Student: The target is the HD-GYP domain of the cyclic di-GMP phosphodiesterase response regulator RpfG, from Xanthomonas campestris pv. campestris.

Target sequence: VEERERETLSRLARAIEYRDGGTSAFLERMSHVAGLVAEQLGLSEEEVRIIEMAAPLHDMGKIAIPDSVLLKPGKLTEDEMNVMKRHPRIGYELLSGSQNRFIQVGALIALRHHERYDGSGYPDGLVGEAIPLEARIVAVADVFDALLSARPYKEAWTMDAALAYLYAQRGRLFDPRCVDALLRGRAQLEQICGQFST

Starting minibinder: SEEEEKEERIRIGVWVLDTAIKMISKLIRRIEREGRVSEEELDEMEEMFRAILDYAEELAEELKDHPLIEEFRRRYREFRDLYFEFKRLMREQ

A model of the two together, with the target as the first chain:
């Protein structure tokens, strides 16, 4: 039952990523990067596995975002951005209340993955370690993966450029320990990225 | 140790700035040679370069008395000058 529940939600997460213009490969690469950060922080093998499996659920709340906002080309207006900013809480509400630990962690990640370490994020403006560790990990992995992904109107960054930017945002957007963990895992990052060509 | 940590921060900072200098120099040449880079890419790159510039200003001030800081400062000045050139080109687009 719990394994089928996990598999069903994973399939829904991939469908949402596809609707949002991404691919299963992007979700899978991001998940492995999150796992690497968790491992470099010294989390147990079980904790690492849970984070890898839960990370793809971070954007589940986008299922409730209208196409007119989600798929809009170009910049969103302030009102449209406010609609988009609802997806963390919507994702949490969709996933909360489960007895499945994987889904419980996914709910926390969904709610908090846009919080910023300096408190400038959303939905609640949490500061520092008030943000759940799992969400701090996914925040780093998500942005790293996004920078390496080509878009129609911008070139993908090199790994060095992405890491340099994340380091410049150390302690601002991102937990310093998570950034440092990512840098320590550079050799494994190269292996992960080689497996998931974009 | 605290001293080893400061040296490590400076060494990483030099690497960050060298990387940023390569990126911004390449973007400047693209703008000059190709004439048009999308407004969306320019806005995103400007935000990212500003974040790196702010980081570099903070590190230079925090470690201003460290014997190794001058190597970092030379790169900071180079990046800053390139950042202002980039901003000028954005306004002329």
């Amino acid at each position: 039952v719990e394994e089928r529940e996990r598999e069903t939600l994973s399939r829904l997460a991939r469908a949402i990523e596809y609707r949002d213009g991404g691919t299963s490969a992007f979700l899978e690469r991001m998940s492995h990067v999150a796992g690497l950060v968790a491992e470099q922080l010294g989390l147990s093998e079980e904790e690492v596995r849970i984070i890898e499996m839960a990370a793809p659920l971070h954007d589940m709340g986008k299922i409730a975002i209208p196409d007119s906002v989600l798929l809009k080309p170009g910049k969103l207006t302030e009102d449209e951005m406010n609609v988009m900013k609802r997806h963390p809480r919507i994702g949490y509400e969709l996933l909360s209340g489960s007895q499945n630990r994987f889904i419980q962690v996914g709910a926390l990640i969904a709610l908090r993955h846009h919080e910023r370490y300096d408190g400038s994020g959303y939905p609640d403006g949490l500061v520092g370690e008030a943000i759940p560790l799992e969400a701090r990990i996914v925040a780093v992995a998500d942005v790293f993966d996004a920078l390496l992904s080509a878009r129609p109107y911008k070139e993908a960054w090199t790994m060095d450029a992405a890491l340099a930017y994340l380091y410049a945002q150390r302690g601002r957007l991102f937990d310093p320990r998570c950034v440092d963990a990512l840098l320590r895992g550079r050799a494994q990052l190269e292996q992960i990225c080689g497996q998931f060509s974009t | 140790s605290e001293e080893e940590e400061k040296e490590e921060r400076i060494r990483i900072g030099v690497w960050v700035l060298d990387t940023a200098i390569k990126m911004i120099s390449k973007l400047i040449r693209r703008i000059e040679r190709e004439g048009r880079v999308s407004e969306e890419e320019l806005d995103e790159m400007e935000e990212m370069f500003r974040a790196i510039l702010d980081y570099a200003e903070e590190l230079a001030e925090e470690l201003k008395d460290h014997p190794l800081i001058e190597e970092f400062r030379r790169r900071y000045r180079e990046f800053r000058d390139l950042y202002f050139e980039f901003k000028r080109l954005m306004r002329e687009q």

All structures and binding outcomes here are computed predictions, with nothing measured. What happens with glutamine in place of the binder's Met23?

Tutor: Predicted binding is improved, and this variant becomes the template, the design that further swaps build on. Methionine, on helix 1, touches the target's Trp157 and Ala161, while glutamine keeps only Ala161. The spot may suit a polar side chain, though the contacts alone don't explain the gain.

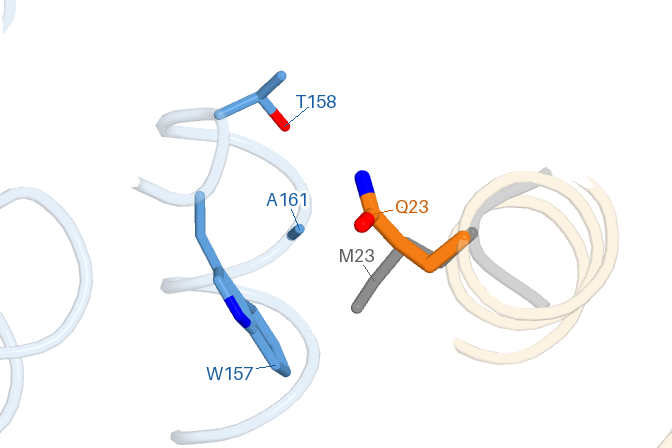
Glutamine (orange, new) in place of Met23 (gray, old), with target residues Trp157, Thr158 and Ala161 in blue. Each close-up shows one of several predicted models, with close polar atoms joined by dashes; the description keeps to bonds found in a majority of the models.

Student: What about isoleucine in place of Met48, on helix 2?

Tutor: It scores far below the template, so methionine stays. Met48 lies against the target's Leu147, Trp157 and Tyr165. Isoleucine keeps both aromatic partners but misses Leu147, and salt bridges elsewhere disappear. This hydrophobic patch probably suits a long, flexible chain better than a shorter, branched one.

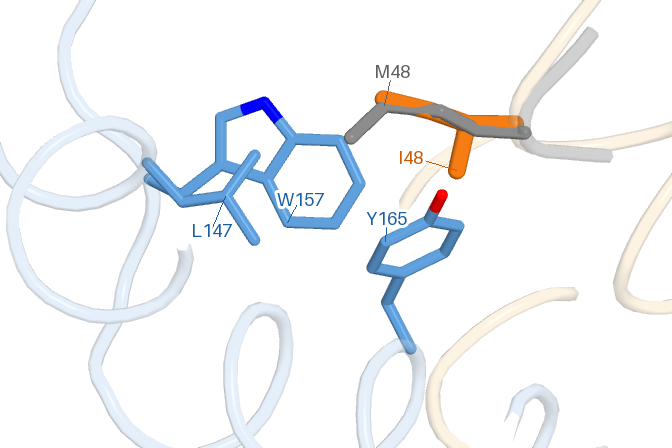
Isoleucine in place of Met48, with the target's Leu147, Trp157 and Tyr165.

Student: And alanine in place of Ser38, in a binder loop?

Tutor: Predicted binding is essentially unchanged. Serine donates a hydrogen bond to the backbone of the target's Tyr153, whereas alanine has no hydroxyl and only grazes that residue. The bond seems dispensable, or new contacts elsewhere make up for it. The template keeps serine.

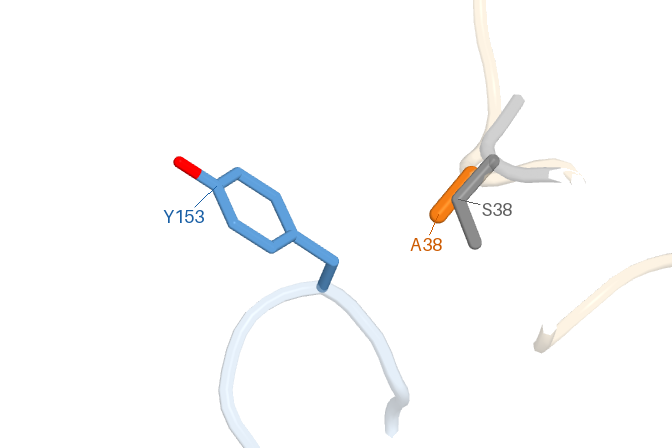
Alanine in place of Ser38, with the target's Tyr153.

Student: How does tryptophan in place of Glu44 fare?

Tutor: The modelled interface deteriorates sharply, and the swap is dropped. From helix 2, glutamate rests against the target's Lys154. Tryptophan keeps that contact and adds Leu147, but the binder loses hydrogen bonds to the target's backbone at Gly74 and Tyr153. The bulky ring may disturb the fit along these loops, and it removes a negative charge beside a lysine.

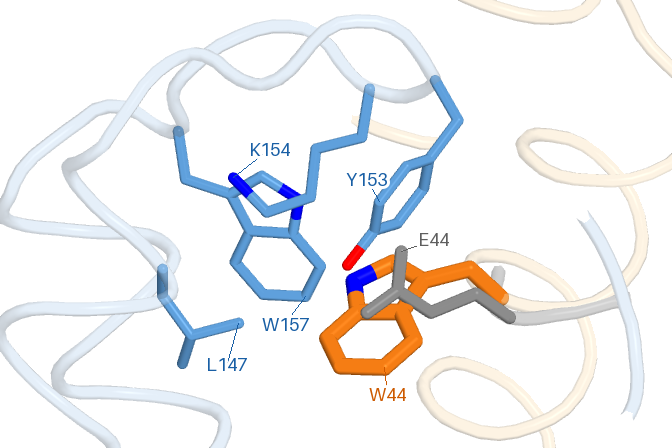
Tryptophan in place of Glu44, with the target's Leu147, Tyr153, Lys154 and Trp157.

Student: What does methionine in place of Trp15 do on helix 1?

Tutor: That variant is predicted to bind much more weakly, so tryptophan remains. Its broad ring covers the target's Asp160, Leu163 and Ala164. Methionine loses Leu163 and the binder shifts, taking its Val16 off the target's Tyr167. This suggests the ring helps set how helix 1 sits.

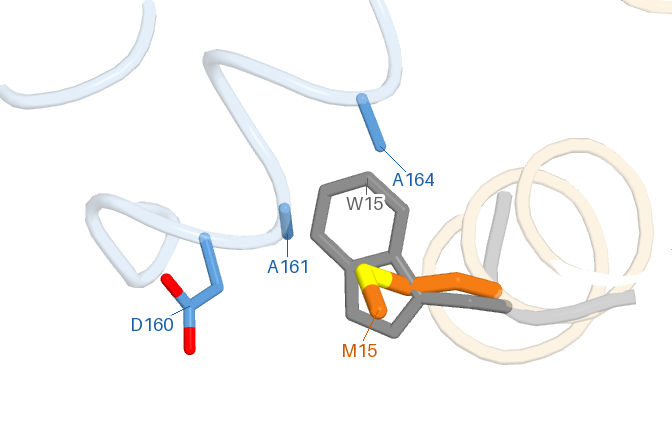
Methionine in place of Trp15, with the old binder overlaid on the new pose and the target's Asp160, Ala161 and Ala164.

Student: Next door, what about isoleucine in place of Val16?

Tutor: Predicted binding is greatly reduced, and valine is kept. Both side chains meet the target's Ala164 and Tyr167, so their partners don't explain the drop. There may be too little room for an extra carbon, which could be why the binder's distant Glu40 loses its hold on the target's Gly74.

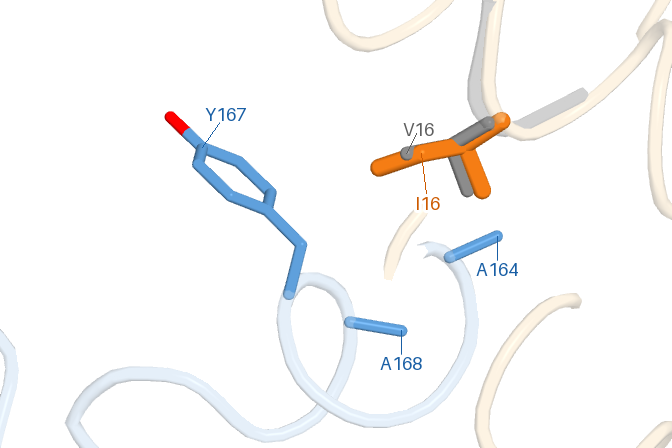
Isoleucine in place of Val16, with the target's Ala164, Tyr167 and Ala168.

Student: The next round puts glutamate in place of Asp54.

Tutor: It scores about level with the template and isn't carried forward. Aspartate, on helix 2, scarcely reaches the target's Arg172, while the longer glutamate forms a salt bridge with it. Such pairs often add little, because water already stabilizes the separate charges, and that may apply here.

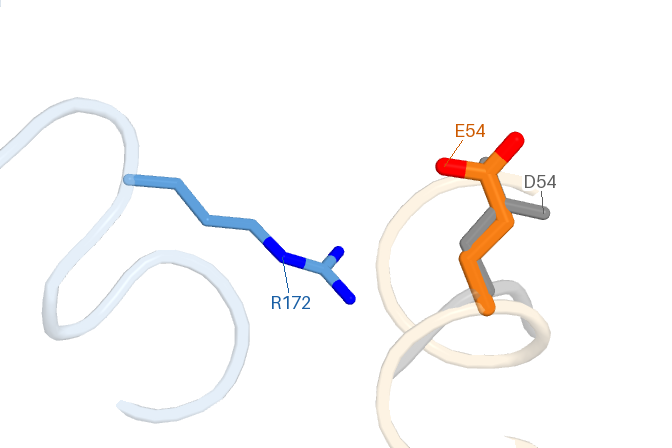
Glutamate in place of Asp54, with the target's Arg172.

Student: And arginine in place of Lys26?

Tutor: The modelled interface holds steady, so lysine stays. Either positive side chain reaches from helix 1 to form a salt bridge with the target's Glu155. That bridge also vanishes in the Ser38 and Asp54 rounds without a net penalty, so it is unlikely to be an anchor.

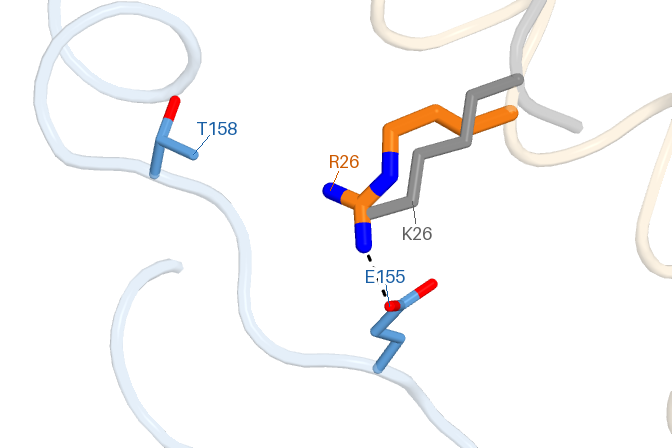
Arginine in place of Lys26, with the target's Glu155 and Thr158.

Student: What comes of leucine in place of Gln23?

Tutor: It scores far below the template, which retains glutamine. Leucine touches the target's Trp157 instead of Ala161, and the binder's Met48 parts from the target's Leu147. Glutamine now outranks two hydrophobic residues here, which points to a preference for polarity, although leucine's branched shape may also matter.

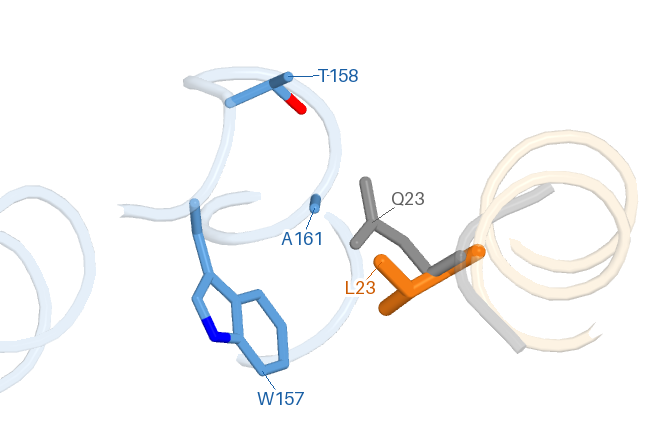
Leucine in place of Gln23, with the target's Trp157, Thr158 and Ala161.

Student: How about tryptophan in place of Tyr55, on helix 2?

Tutor: Predicted binding is about the same, and tyrosine is retained. Both rings lean on the target's Tyr167 and Ala168, while salt bridges elsewhere are traded. The larger ring finds no new partner, so its extra surface appears to offer little.

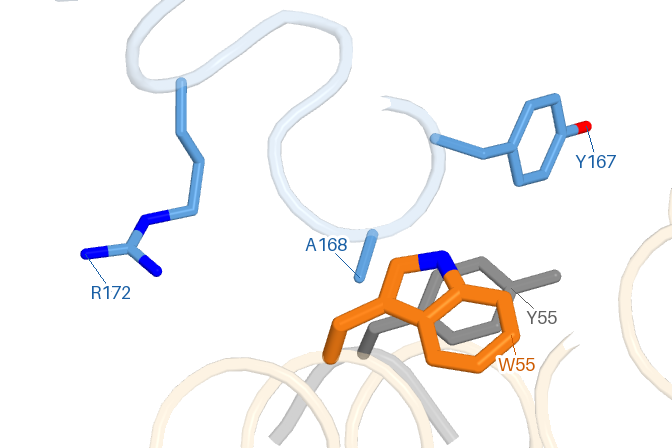
Tryptophan in place of Tyr55, with the target's Tyr167, Ala168 and Arg172.

Student: What happens with leucine in place of Trp15?

Tutor: The modelled interface deteriorates badly, and the template stands. Leucine keeps the target's Asp160 and Ala164 but exchanges Leu163 for Ala161, and the binder slips into a different pose. As with methionine, being hydrophobic is apparently not enough to replace the ring.

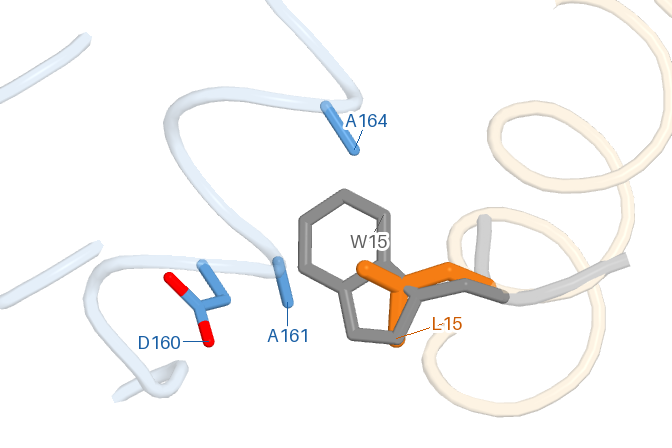
Leucine in place of Trp15, with the old binder overlaid on the new pose and the target's Asp160, Ala161 and Ala164.

Student: And tyrosine in place of Thr19, a turn further along helix 1?

Tutor: This design is predicted to bind far more weakly, so threonine stays. Thr19 nestles against the target's Asp160, Ala161 and Ala164. With tyrosine the binder cannot be placed reliably, leaving no new contacts to interpret. Alanines let helices approach closely, so a large ring plausibly has no room.

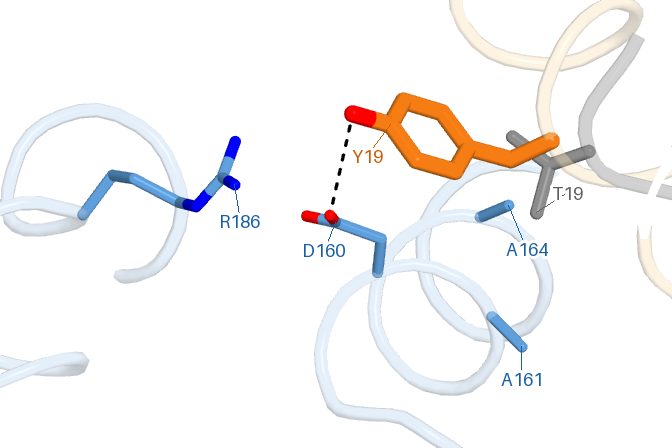
Tyrosine in place of Thr19, with the target's Asp160, Ala161, Ala164 and Arg186.

Student: What does tyrosine in place of Glu40 give?

Tutor: There is no real change in predicted binding, and the swap is set aside. Glutamate, on helix 2, touches the target's Gly74 and Tyr153 and hydrogen bonds to the Gly74 backbone. Tyrosine keeps both neighbours without the bond, suggesting that neither bond nor charge is essential.

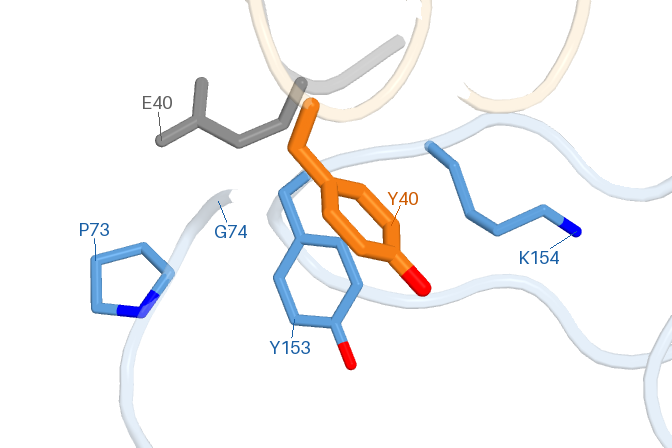
Tyrosine in place of Glu40, with the target's Pro73, Gly74, Tyr153 and Lys154.

Student: How does arginine in place of Trp15 compare?

Tutor: It scores far below the template, so tryptophan is kept. Arginine contacts the target's Asp160, Ala161 and Ala164, but forms no salt bridge with the aspartate. Once more Leu163 is lost and the binder moves. Three different replacements share this pattern, which implies that tryptophan's broad, flat shape matters.

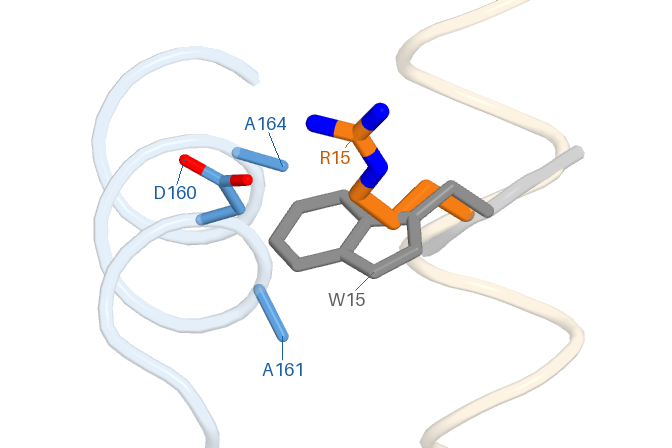
Arginine in place of Trp15, with the old binder overlaid on the new pose and the target's Asp160, Ala161 and Ala164.

Student: What about methionine in place of Ile12, also on helix 1?

Tutor: The variant is predicted to bind more tightly and becomes the template, carrying Gln23 with it. Both residues touch the target's Tyr167, and some contacts elsewhere are lost, so the contacts give no clear explanation. Flexible methionine may simply settle better against the aromatic ring.

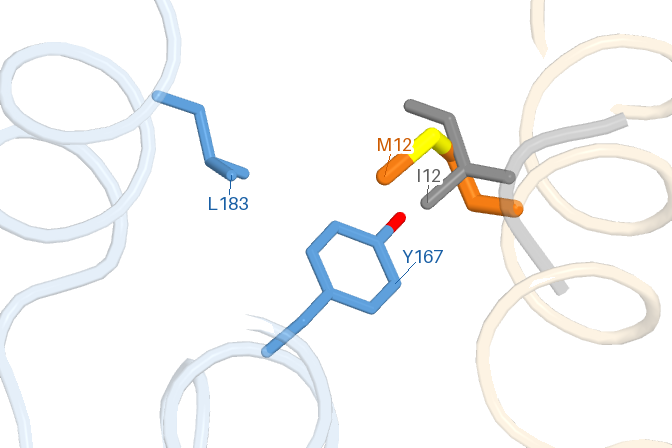
Methionine in place of Ile12, with the target's Tyr167 and Leu183.

Student: And phenylalanine in place of Ile52, on helix 2?

Tutor: The modelled interface improves slightly, and the swap joins the template. Just before it, isoleucine touches only the target's Tyr165. Phenylalanine also reaches Trp157, Ala164 and Ala168. The ring probably fills this nonpolar patch more completely, though the benefit is small.

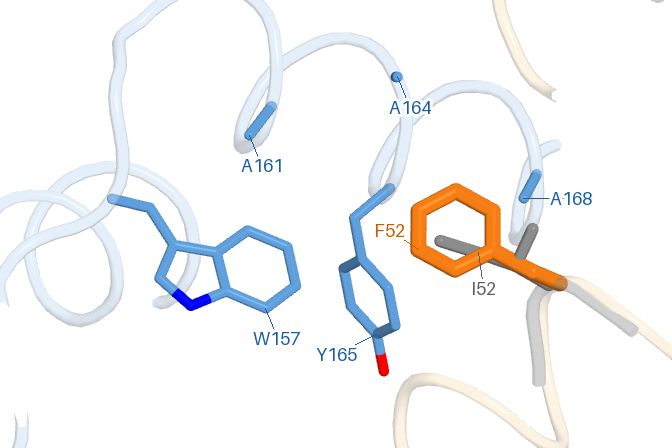
Phenylalanine in place of Ile52, with the target's Trp157, Ala161, Ala164, Tyr165 and Ala168.

Student: What follows from phenylalanine in place of Tyr55?

Tutor: Predicted binding is effectively unchanged, so tyrosine stays. Either ring lies against the target's Tyr167 and Ala168, suggesting the hydroxyl contributes little. Together with the tryptophan round, this indicates a position that accepts several aromatic shapes.

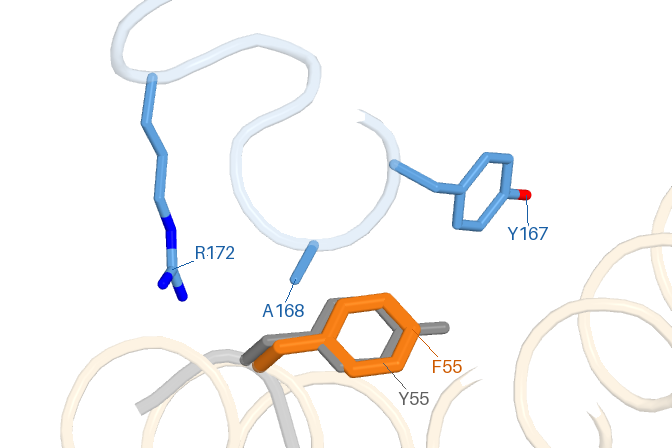
Phenylalanine in place of Tyr55, with the target's Tyr167, Ala168 and Arg172.

Student: Which design ranks highest overall?

Tutor: The one combining Met12, Gln23 and Phe52. It scores far above the starting design, and its interface is predicted with confidence.

Final sequence: SEEEEKEERIRMGVWVLDTAIKQISKLIRRIEREGRVSEEELDEMEEMFRAFLDYAEELAEELKDHPLIEEFRRRYREFRDLYFEFKRLMREQ

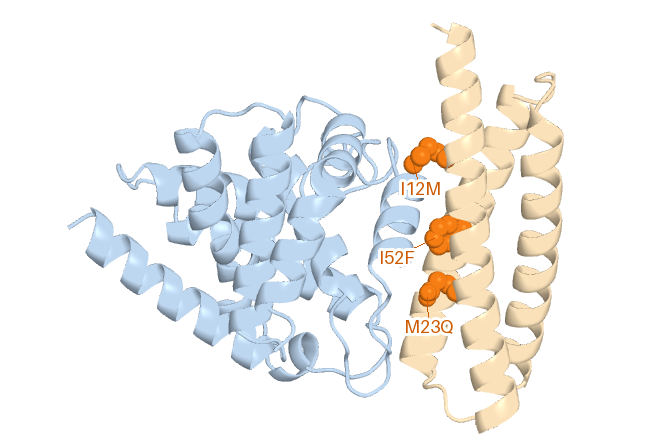
The whole final complex, with the target pale blue, the binder pale orange and side chains that differ from the start as orange spheres.

Student: So what does this target want from a binder?

Tutor: The predictions favor a close, largely nonpolar fit over the target's Trp157 and its helical surface from Asp160 to Ala168. On binder helix 1, that means tryptophan at 15, compact residues like valine at 16 and threonine at 19, methionine at 12 and polar glutamine at 23. On helix 2, they favor a long, flexible methionine at 48 and, mildly, phenylalanine at 52, while any of the three aromatics tried serves at 55.

Binder positions 26, 38, 40 and 54 tolerate the swaps tried, and single polar contacts there seem to count for little. The predictions argue against replacing Trp15, adding bulk at 16, 19 or 44, and using branched hydrophobic residues such as leucine at 23 or isoleucine at 48.